# Mutating a nanobody against a bacterial YhcG N-terminal domain

The target is a bacterial YhcG N-terminal domain-containing protein: MSDKPVSLLIPPEGYADWLGDLKTRIHAAQQRATLAVNRELVLLYWQIGRDILARQAEQGWGAKVIDRLAQDLRRAFPDMKGFSRANLMYMRAFAECFRQPKMRPV

The starting binder is a nanobody: QVQLQESGGGLVQAGGSLRLSCAASGTIFSDYVMGWYRQAPGKERELVAGIMPNGLAMYADSVKSRFTISRDNAKNTVYLQMNSLKPEDTAVYYCAAKHGDILGKLYWGQGTQVTVSS

Computed backbone of the complex, before any changes:
Amino acid sequence: MSDKPVSLLIPPEGYADWLGDLKTRIHAAQQRATLAVNRELVLLYWQIGRDILARQAEQGWGAKVIDRLAQDLRRAFPDMKGFSRANLMYMRAFAECFRQPKMRPV
Amino acid sequence: QVQLQESGGGLVQAGGSLRLSCAASGTIFSDYVMGWYRQAPGKERELVAGIMPNGLAMYADSVKSRFTISRDNAKNTVYLQMNSLKPEDTAVYYCAAKHGDILGKLYWGQGTQVTVSS
Repeated sequence: MSDKPVSLLIPPEGYADWLGDLKTRIHAAQQRATLAVNRELVLLYWQIGRDILARQAEQGWGAKVIDRLAQDLRRAFPDMKGFSRANLMYMRAFAECFRQPKMRPV
Repeated sequence: QVQLQESGGGLVQAGGSLRLSCAASGTIFSDYVMGWYRQAPGKERELVAGIMPNGLAMYADSVKSRFTISRDNAKNTVYLQMNSLKPEDTAVYYCAAKHGDILGKLYWGQGTQVTVSS
């Protein structure tokens, strides 16, 4: 008995064209899923940045509160990479730029 | 102090495409939120697109699906790919940079003219 499975069978008629189309559909579905996740993250990051701006203006949140927020978010969501102090500051900067009523998250 | 220089503007027919570039110097580019603004004659400067250091991007409704912002942190460059251009897109386009640690401050390029003819 060979040390490998039986050799490749000749594929059925039309198999290669069907497989090519299937690969294209799988790639398109993966891309749509990635885009959907990115849209939700952009919206979330913008909202977090807006909240930080508001809390700093209204409640006097300082650097220590932002450091604590980063720690608490990383503890609650250890599999997410986006909750460093630096990234919270980028979210704030992002929301400072995108605050006009005619701008919308994608 | 960051310095920004735009390029790639010009005259293009409606339906055409242009790619704008903005080269940044004088700082660590990867620490900045980058953006493209535009200003048409007699109008206020408006944000068109923005991109975070990690590549997440947001667009104005008027340009979404037609424009794509991207960044190459190794080349200290941000791009705006503009497709399906309309006469309404005619404006001076400005690159802008915002450091995460500095409230209120935006750094601006000198602008590049984009003219879309009908």

Numbering runs sequentially along each chain rather than following an antibody scheme. All structures and binding effects here are computed, not measured.

The site is mostly helical. Target N38, L41, V42, Y45 and W46 meet the binder's CDR2, while a second stretch, from target M89 to F98, meets all three CDRs and framework residue L47. Each design is compared with its parent, the best design up to that point.

## D31V+Y59W+D101M

As far as binding the target goes, D31V+Y59W+D101M is predicted to be neutral. In CDR1, V31 replaces a hydrogen bond to target Y90 with nonpolar contact, while W59 in CDR2 stays peripheral. In CDR3, M101 lies against target A86, M89 and Y90 and makes a backbone hydrogen bond to R92. Binder G100 loses its own bond to R92, however, and binder D61 its salt bridge to target R104. Gains and losses may cancel, and the parent stays.

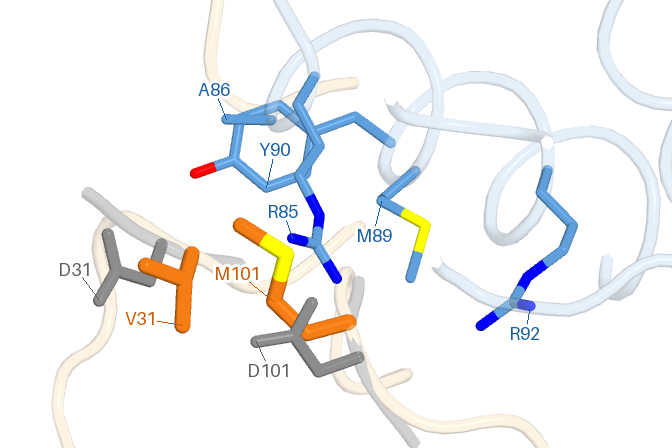
D101M and D31V beside target R85, A86, M89, Y90 and R92, with old side chains gray, new ones orange and target residues blue. In every panel, a dashed line is a polar contact in that particular model; the discussion ignores those that don't recur across predictions.

## P53W+L103Y

Were the binder to take on P53W+L103Y, the expected result would be a loss of binding. In the parent, P53 in CDR2 rests on target Y90, and L103 in CDR3 on target R92. The mutant cannot be placed reliably, so crowding by the two large rings is only a guess. Neither is kept.

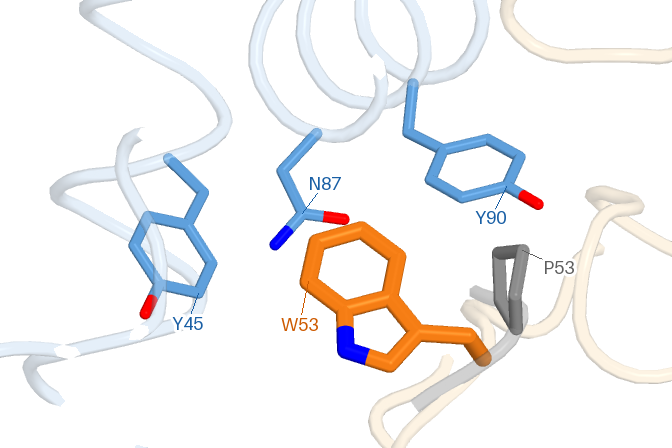
P53W with target Y45, N87 and Y90.

## P53I+Y59H+L103M

The P53I+Y59H+L103M mutant is predicted to bind far less avidly than the parent. It alters the same contacts with target Y90 and R92, plus a glancing one from binder Y59 to target F98 and M103. Again no dependable pose emerges. Both this design and the previous one remove P53, whose ring may help shape CDR2. The parent stands.

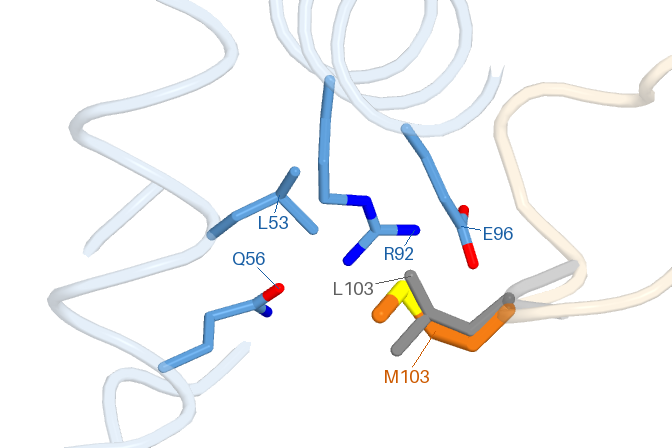
L103M with target L53, Q56, R92 and E96.

## D31K+I102V

For target binding, D31K+I102V is computed to make little difference. K31 only brushes target Y90, giving up the hydrogen bond, and V102 in CDR3 stays at the margin near target R92 and E96. Binder D61 again loses its salt bridge. Neither polar contact seems essential, and the parent is unchanged.

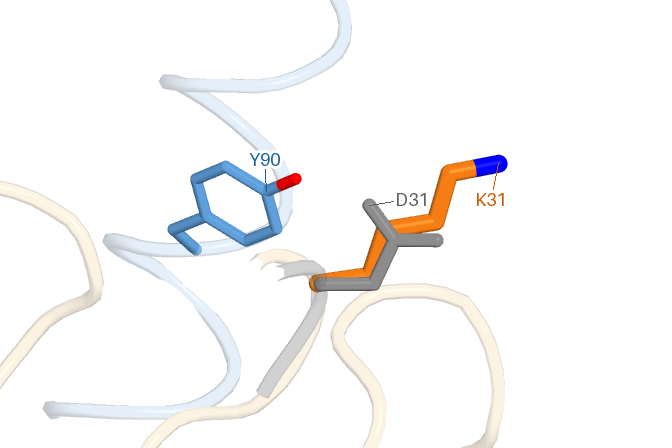
D31K beside target Y90.

## M58K+Y59P

Giving the binder M58K+Y59P is predicted to improve binding. In CDR2, K58 keeps methionine's contacts with target W46, F94 and F98, though not V42. Lysine can suit such a surface because its hydrocarbon stem lies along aromatic rings while its charge can remain exposed. P59 hardly reaches target F98 but may stiffen the backbone. Elsewhere, binder V33 gains target A93, binder R45 gains target M103, and the D61 salt bridge goes. The credit belongs to the pair, and this design becomes the parent.

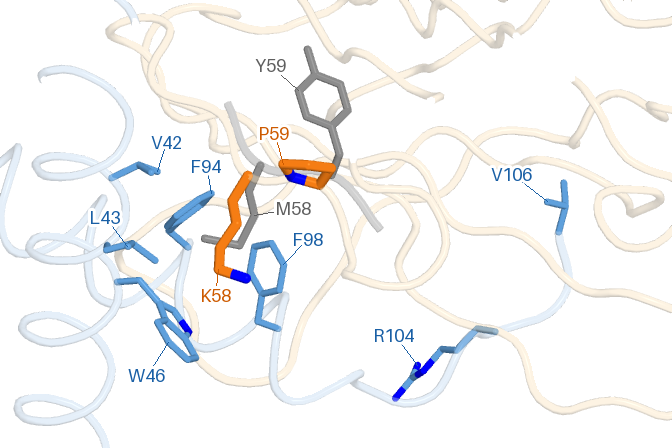
M58K and Y59P with target V42, L43, W46, F94, F98, R104 and V106.

## S30Y+L103Y

The S30Y+L103Y mutant is expected to bind less avidly than the parent. In CDR1, S30 grazes target Y90, whereas Y30 finds no stable partner. Y103 leaves target R92 for target L53. Both designs carrying L103Y fall behind, suggesting that a ring fits poorly here, though it is never tested alone. Both mutations are dropped.

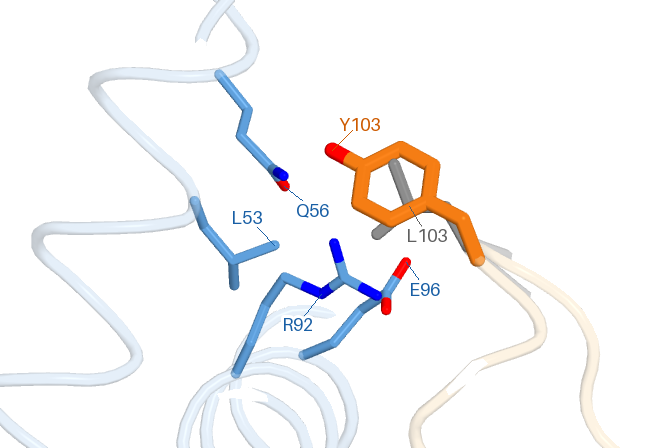
L103Y with target L53, Q56, R92 and E96.

## K98R+G100A

In terms of predicted binding, K98R+G100A is detrimental. In CDR3, R98 still lies against target A93, E96 and C97 but loses lysine's salt bridge to E96: keeping a charge does not guarantee keeping its geometry. A100 retains the backbone hydrogen bond to target R92 and adds contact with M89 and Y90, while binder K58 slips off target W46. The lost contacts plausibly outweigh the new ones, and the parent stays.

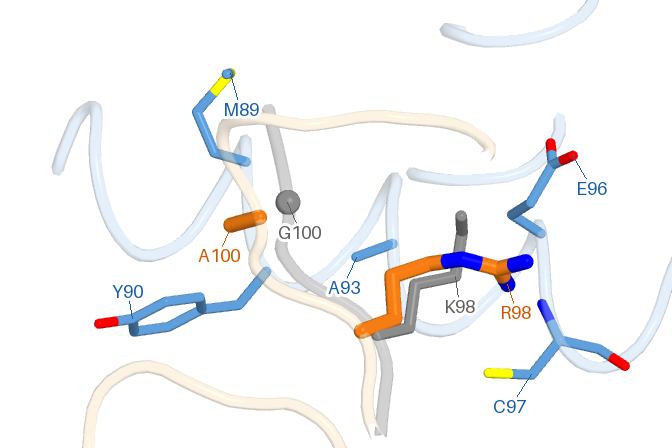
K98R and G100A with target M89, Y90, A93, E96 and C97.

## S30D+V33T+G50T

Were the binder to adopt S30D+V33T+G50T, the predicted result would be a large loss of binding. In the parent, S30 is peripheral, V33 in CDR1 sits against target Y90, A93 and F94, and G50 in CDR2 just reaches target F94 and F98. Threonine would bring hydroxyls to this nonpolar patch, and extra bulk at 50. Without a trustworthy pose, that explanation is tentative. None is carried forward.

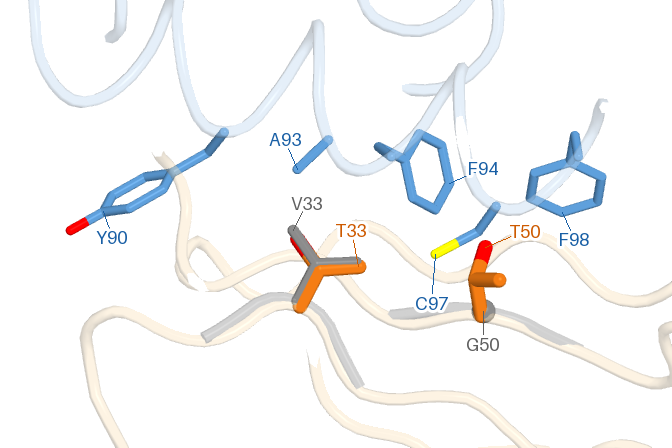
V33T and G50T, laid onto the parent's pose, with target Y90, A93, F94, C97 and F98.

## L56S+L103I

The L56S+L103I mutant is modelled to bind about as well as the parent. L56 in CDR2 covers target N38, L41, V42 and Y45, whereas the small serine only skims V42, Y45 and F94. I103 keeps the contact with target R92. The contacts do not explain why so much packing can go without apparent cost, although isoleucine might compensate. The parent is retained.

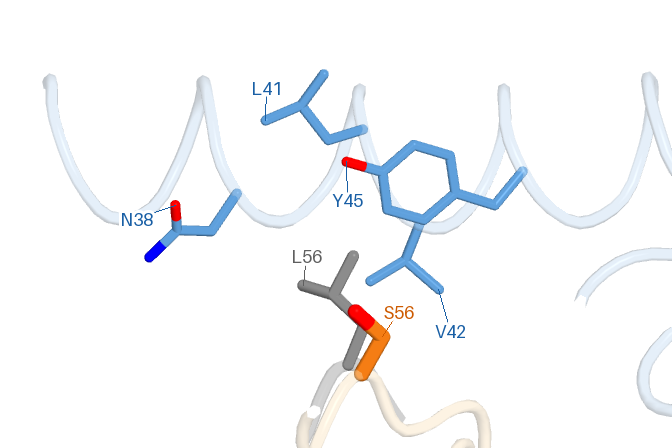
L56S with target N38, L41, V42 and Y45.

## A57G+G100A+L103I

As far as binding goes, A57G+G100A+L103I is predicted to be strongly beneficial. A100 adds contact with target M89 and Y90 while preserving the backbone bond to R92, and I103 reaches target E96 as well as R92. G57 makes little contact itself, but glycine's flexibility may let CDR2 settle: binder K58 now reaches target V42, although binder R45 leaves target M103.

G100A and L103I have each appeared in a design that made no gain, so their value may depend on the accompanying mutations. All three pass into the new parent.

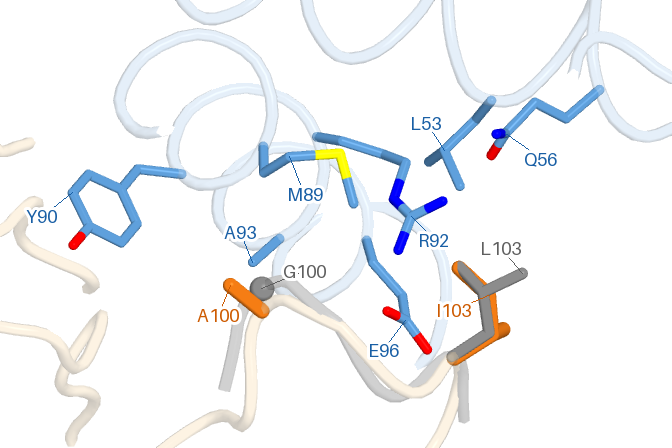
G100A and L103I with target L53, Q56, M89, Y90, R92, A93 and E96.

## P59F+D101S

Introducing P59F+D101S is expected to cause a large loss of binding. Like the residues they replace, F59 only grazes target F98, and S101 target M89 and R92. Binder E44 gains a salt bridge to target K102, while binder L47 loses target C97. These shifts hardly explain so large a drop, and losing proline's backbone constraint may contribute. The parent stays.

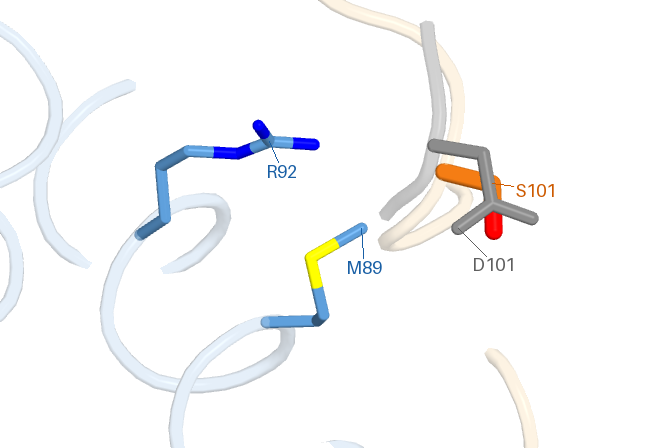
D101S with target M89 and R92.

## L56P+A100L+D101Y

The L56P+A100L+D101Y mutant is predicted to bind much less avidly than the parent, and its pose is uncertain. Proline could distort CDR2 where L56 meets the target helix bearing V42 and Y45. Leucine could crowd the spot where A100 meets target M89 and Y90, especially with tyrosine replacing the peripheral D101 next door. All three are set aside.

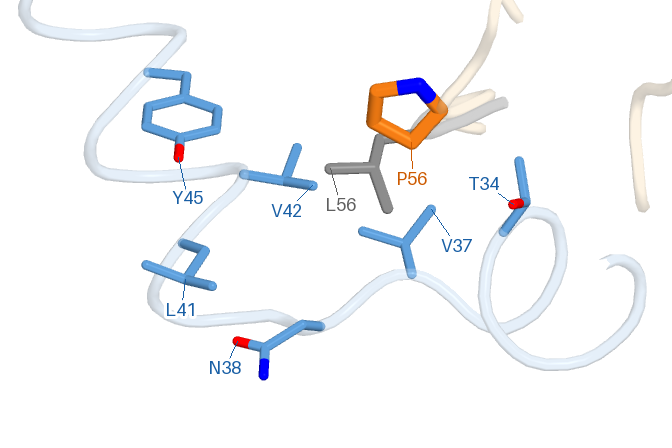
L56P with target T34, V37, N38, L41, V42 and Y45.

## L56Q+G57F

For binding, L56Q+G57F is computed to be strongly detrimental. Q56 keeps target V42 and Y45 but loses N38 and L41, and F57 merely brushes V42 despite its size. The design falls behind even though binder Y37 gains a hydrogen bond to the target C97 backbone and binder M52 gains target Y90. Since serine at 56 was tolerated in an earlier pairing, replacing G57 is the likelier cause. The parent is kept.

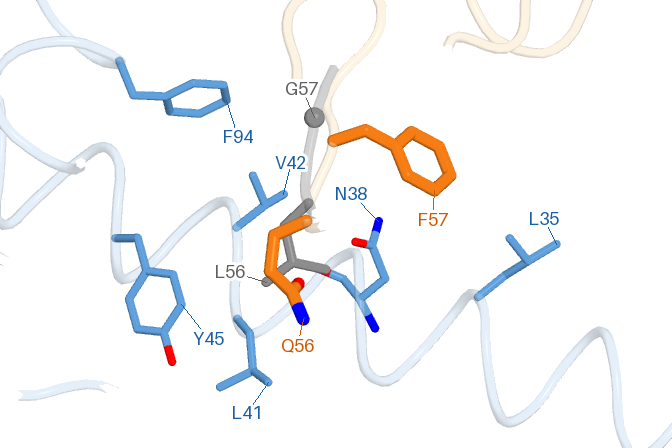
L56Q and G57F with target L35, N38, L41, V42, Y45 and F94.

## P53Y+L56H+K58Y

Were the binder to acquire P53Y+L56H+K58Y, predicted binding would fall sharply. Three aromatic rings replace CDR2 residues that together cover target Y90, the N38 to Y45 stretch, and W46, F94 and F98. They may be too bulky for this surface, but no reliable pose is available to check. The parent remains.

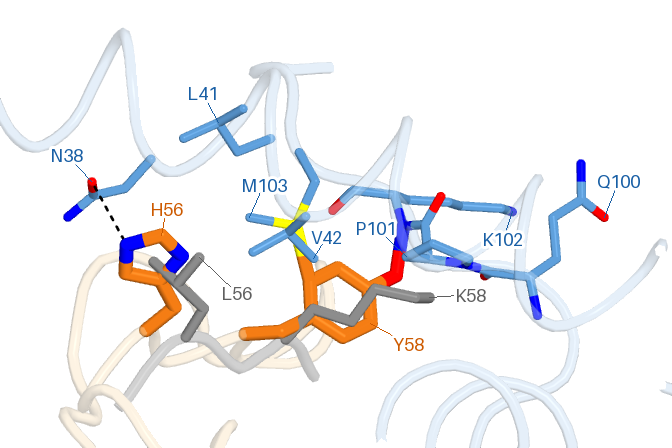
K58Y and L56H with target N38, L41, V42, Q100, P101, K102 and M103.

## D31L+G57A

The D31L+G57A mutant is expected to bind far less avidly than the parent. L31 loses the hydrogen bond to target Y90, and A57, like glycine, only skims target V42 and F94. Earlier designs lost that bond without a net penalty, which points toward the restored alanine. Position 57 may matter through backbone shape rather than contact. Neither mutation is kept.

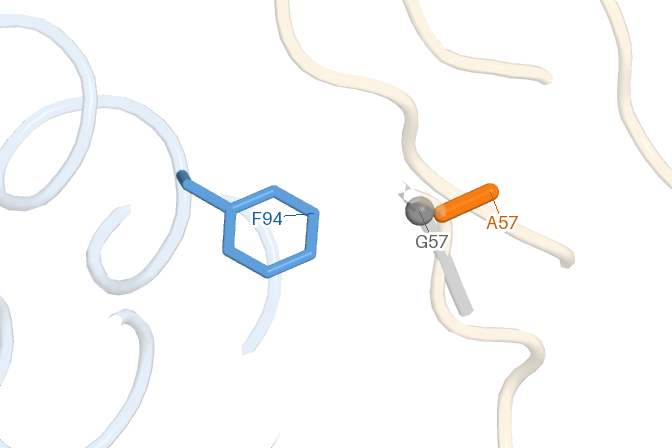
G57A beside target F94.

## G50D+K58R+G104V

As for binding the target, G50D+K58R+G104V is predicted to be highly detrimental, and no convincing pose is found. D50 would put a charge near target F94 and F98, and R58 a broader head group against the same rings. V104 could strain CDR3 where glycine makes a backbone hydrogen bond to target E96. These possibilities cannot be separated, and the parent stands.

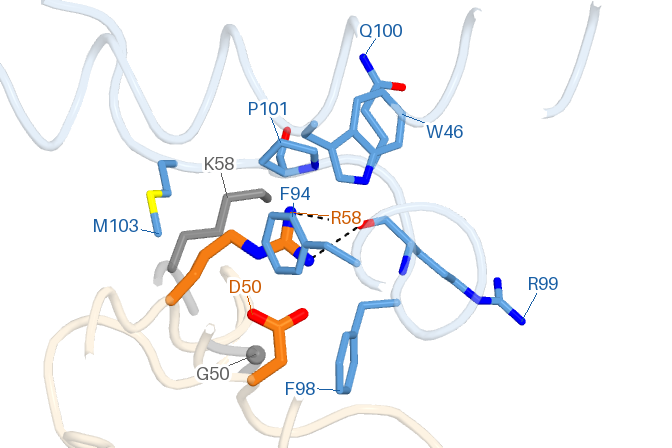
K58R and G50D with target W46, F94, F98, R99, Q100, P101 and M103.

## What the target wants from a binder

The best design carries A57G+M58K+Y59P+G100A+L103I. It has a confidently modelled interface and is predicted to bind far better than the start.

Its sequence is: QVQLQESGGGLVQAGGSLRLSCAASGTIFSDYVMGWYRQAPGKERELVAGIMPNGLGKPADSVKSRFTISRDNAKNTVYLQMNSLKPEDTAVYYCAAKHADIIGKLYWGQGTQVTVSS

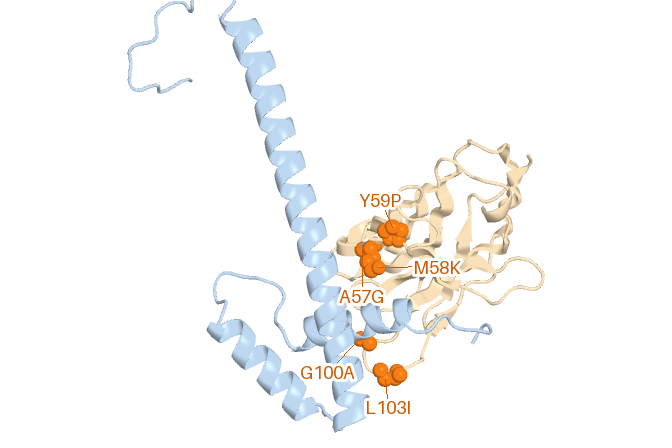
The final complex, with the target pale blue, the binder pale orange and side chains that differ from the start as orange spheres.

The predictions favor compact, largely nonpolar cover for the target's aromatic residues. Binder V33, M52 and P53 sit around target Y90 and F94, L47 meets C97 and F98, and L56 lies along the helix bearing V42 and Y45. In CDR2 they favor glycine at 57, lysine at 58 against target W46, F94 and F98, and proline at 59.

In CDR3 they favor K98 for its salt bridge to target E96, a small alanine at 100, and aliphatic isoleucine at 103. The backbones of A100 and G104 supply hydrogen bonds to target R92 and E96. Binder positions 31 and 102 appear more forgiving.

The predictions disfavor replacing P53 or G57, arginine at 98, tyrosine at 103, and polar or charged side chains at 33 and 50. Every mutation was tested in combination, so each of these preferences remains an inference.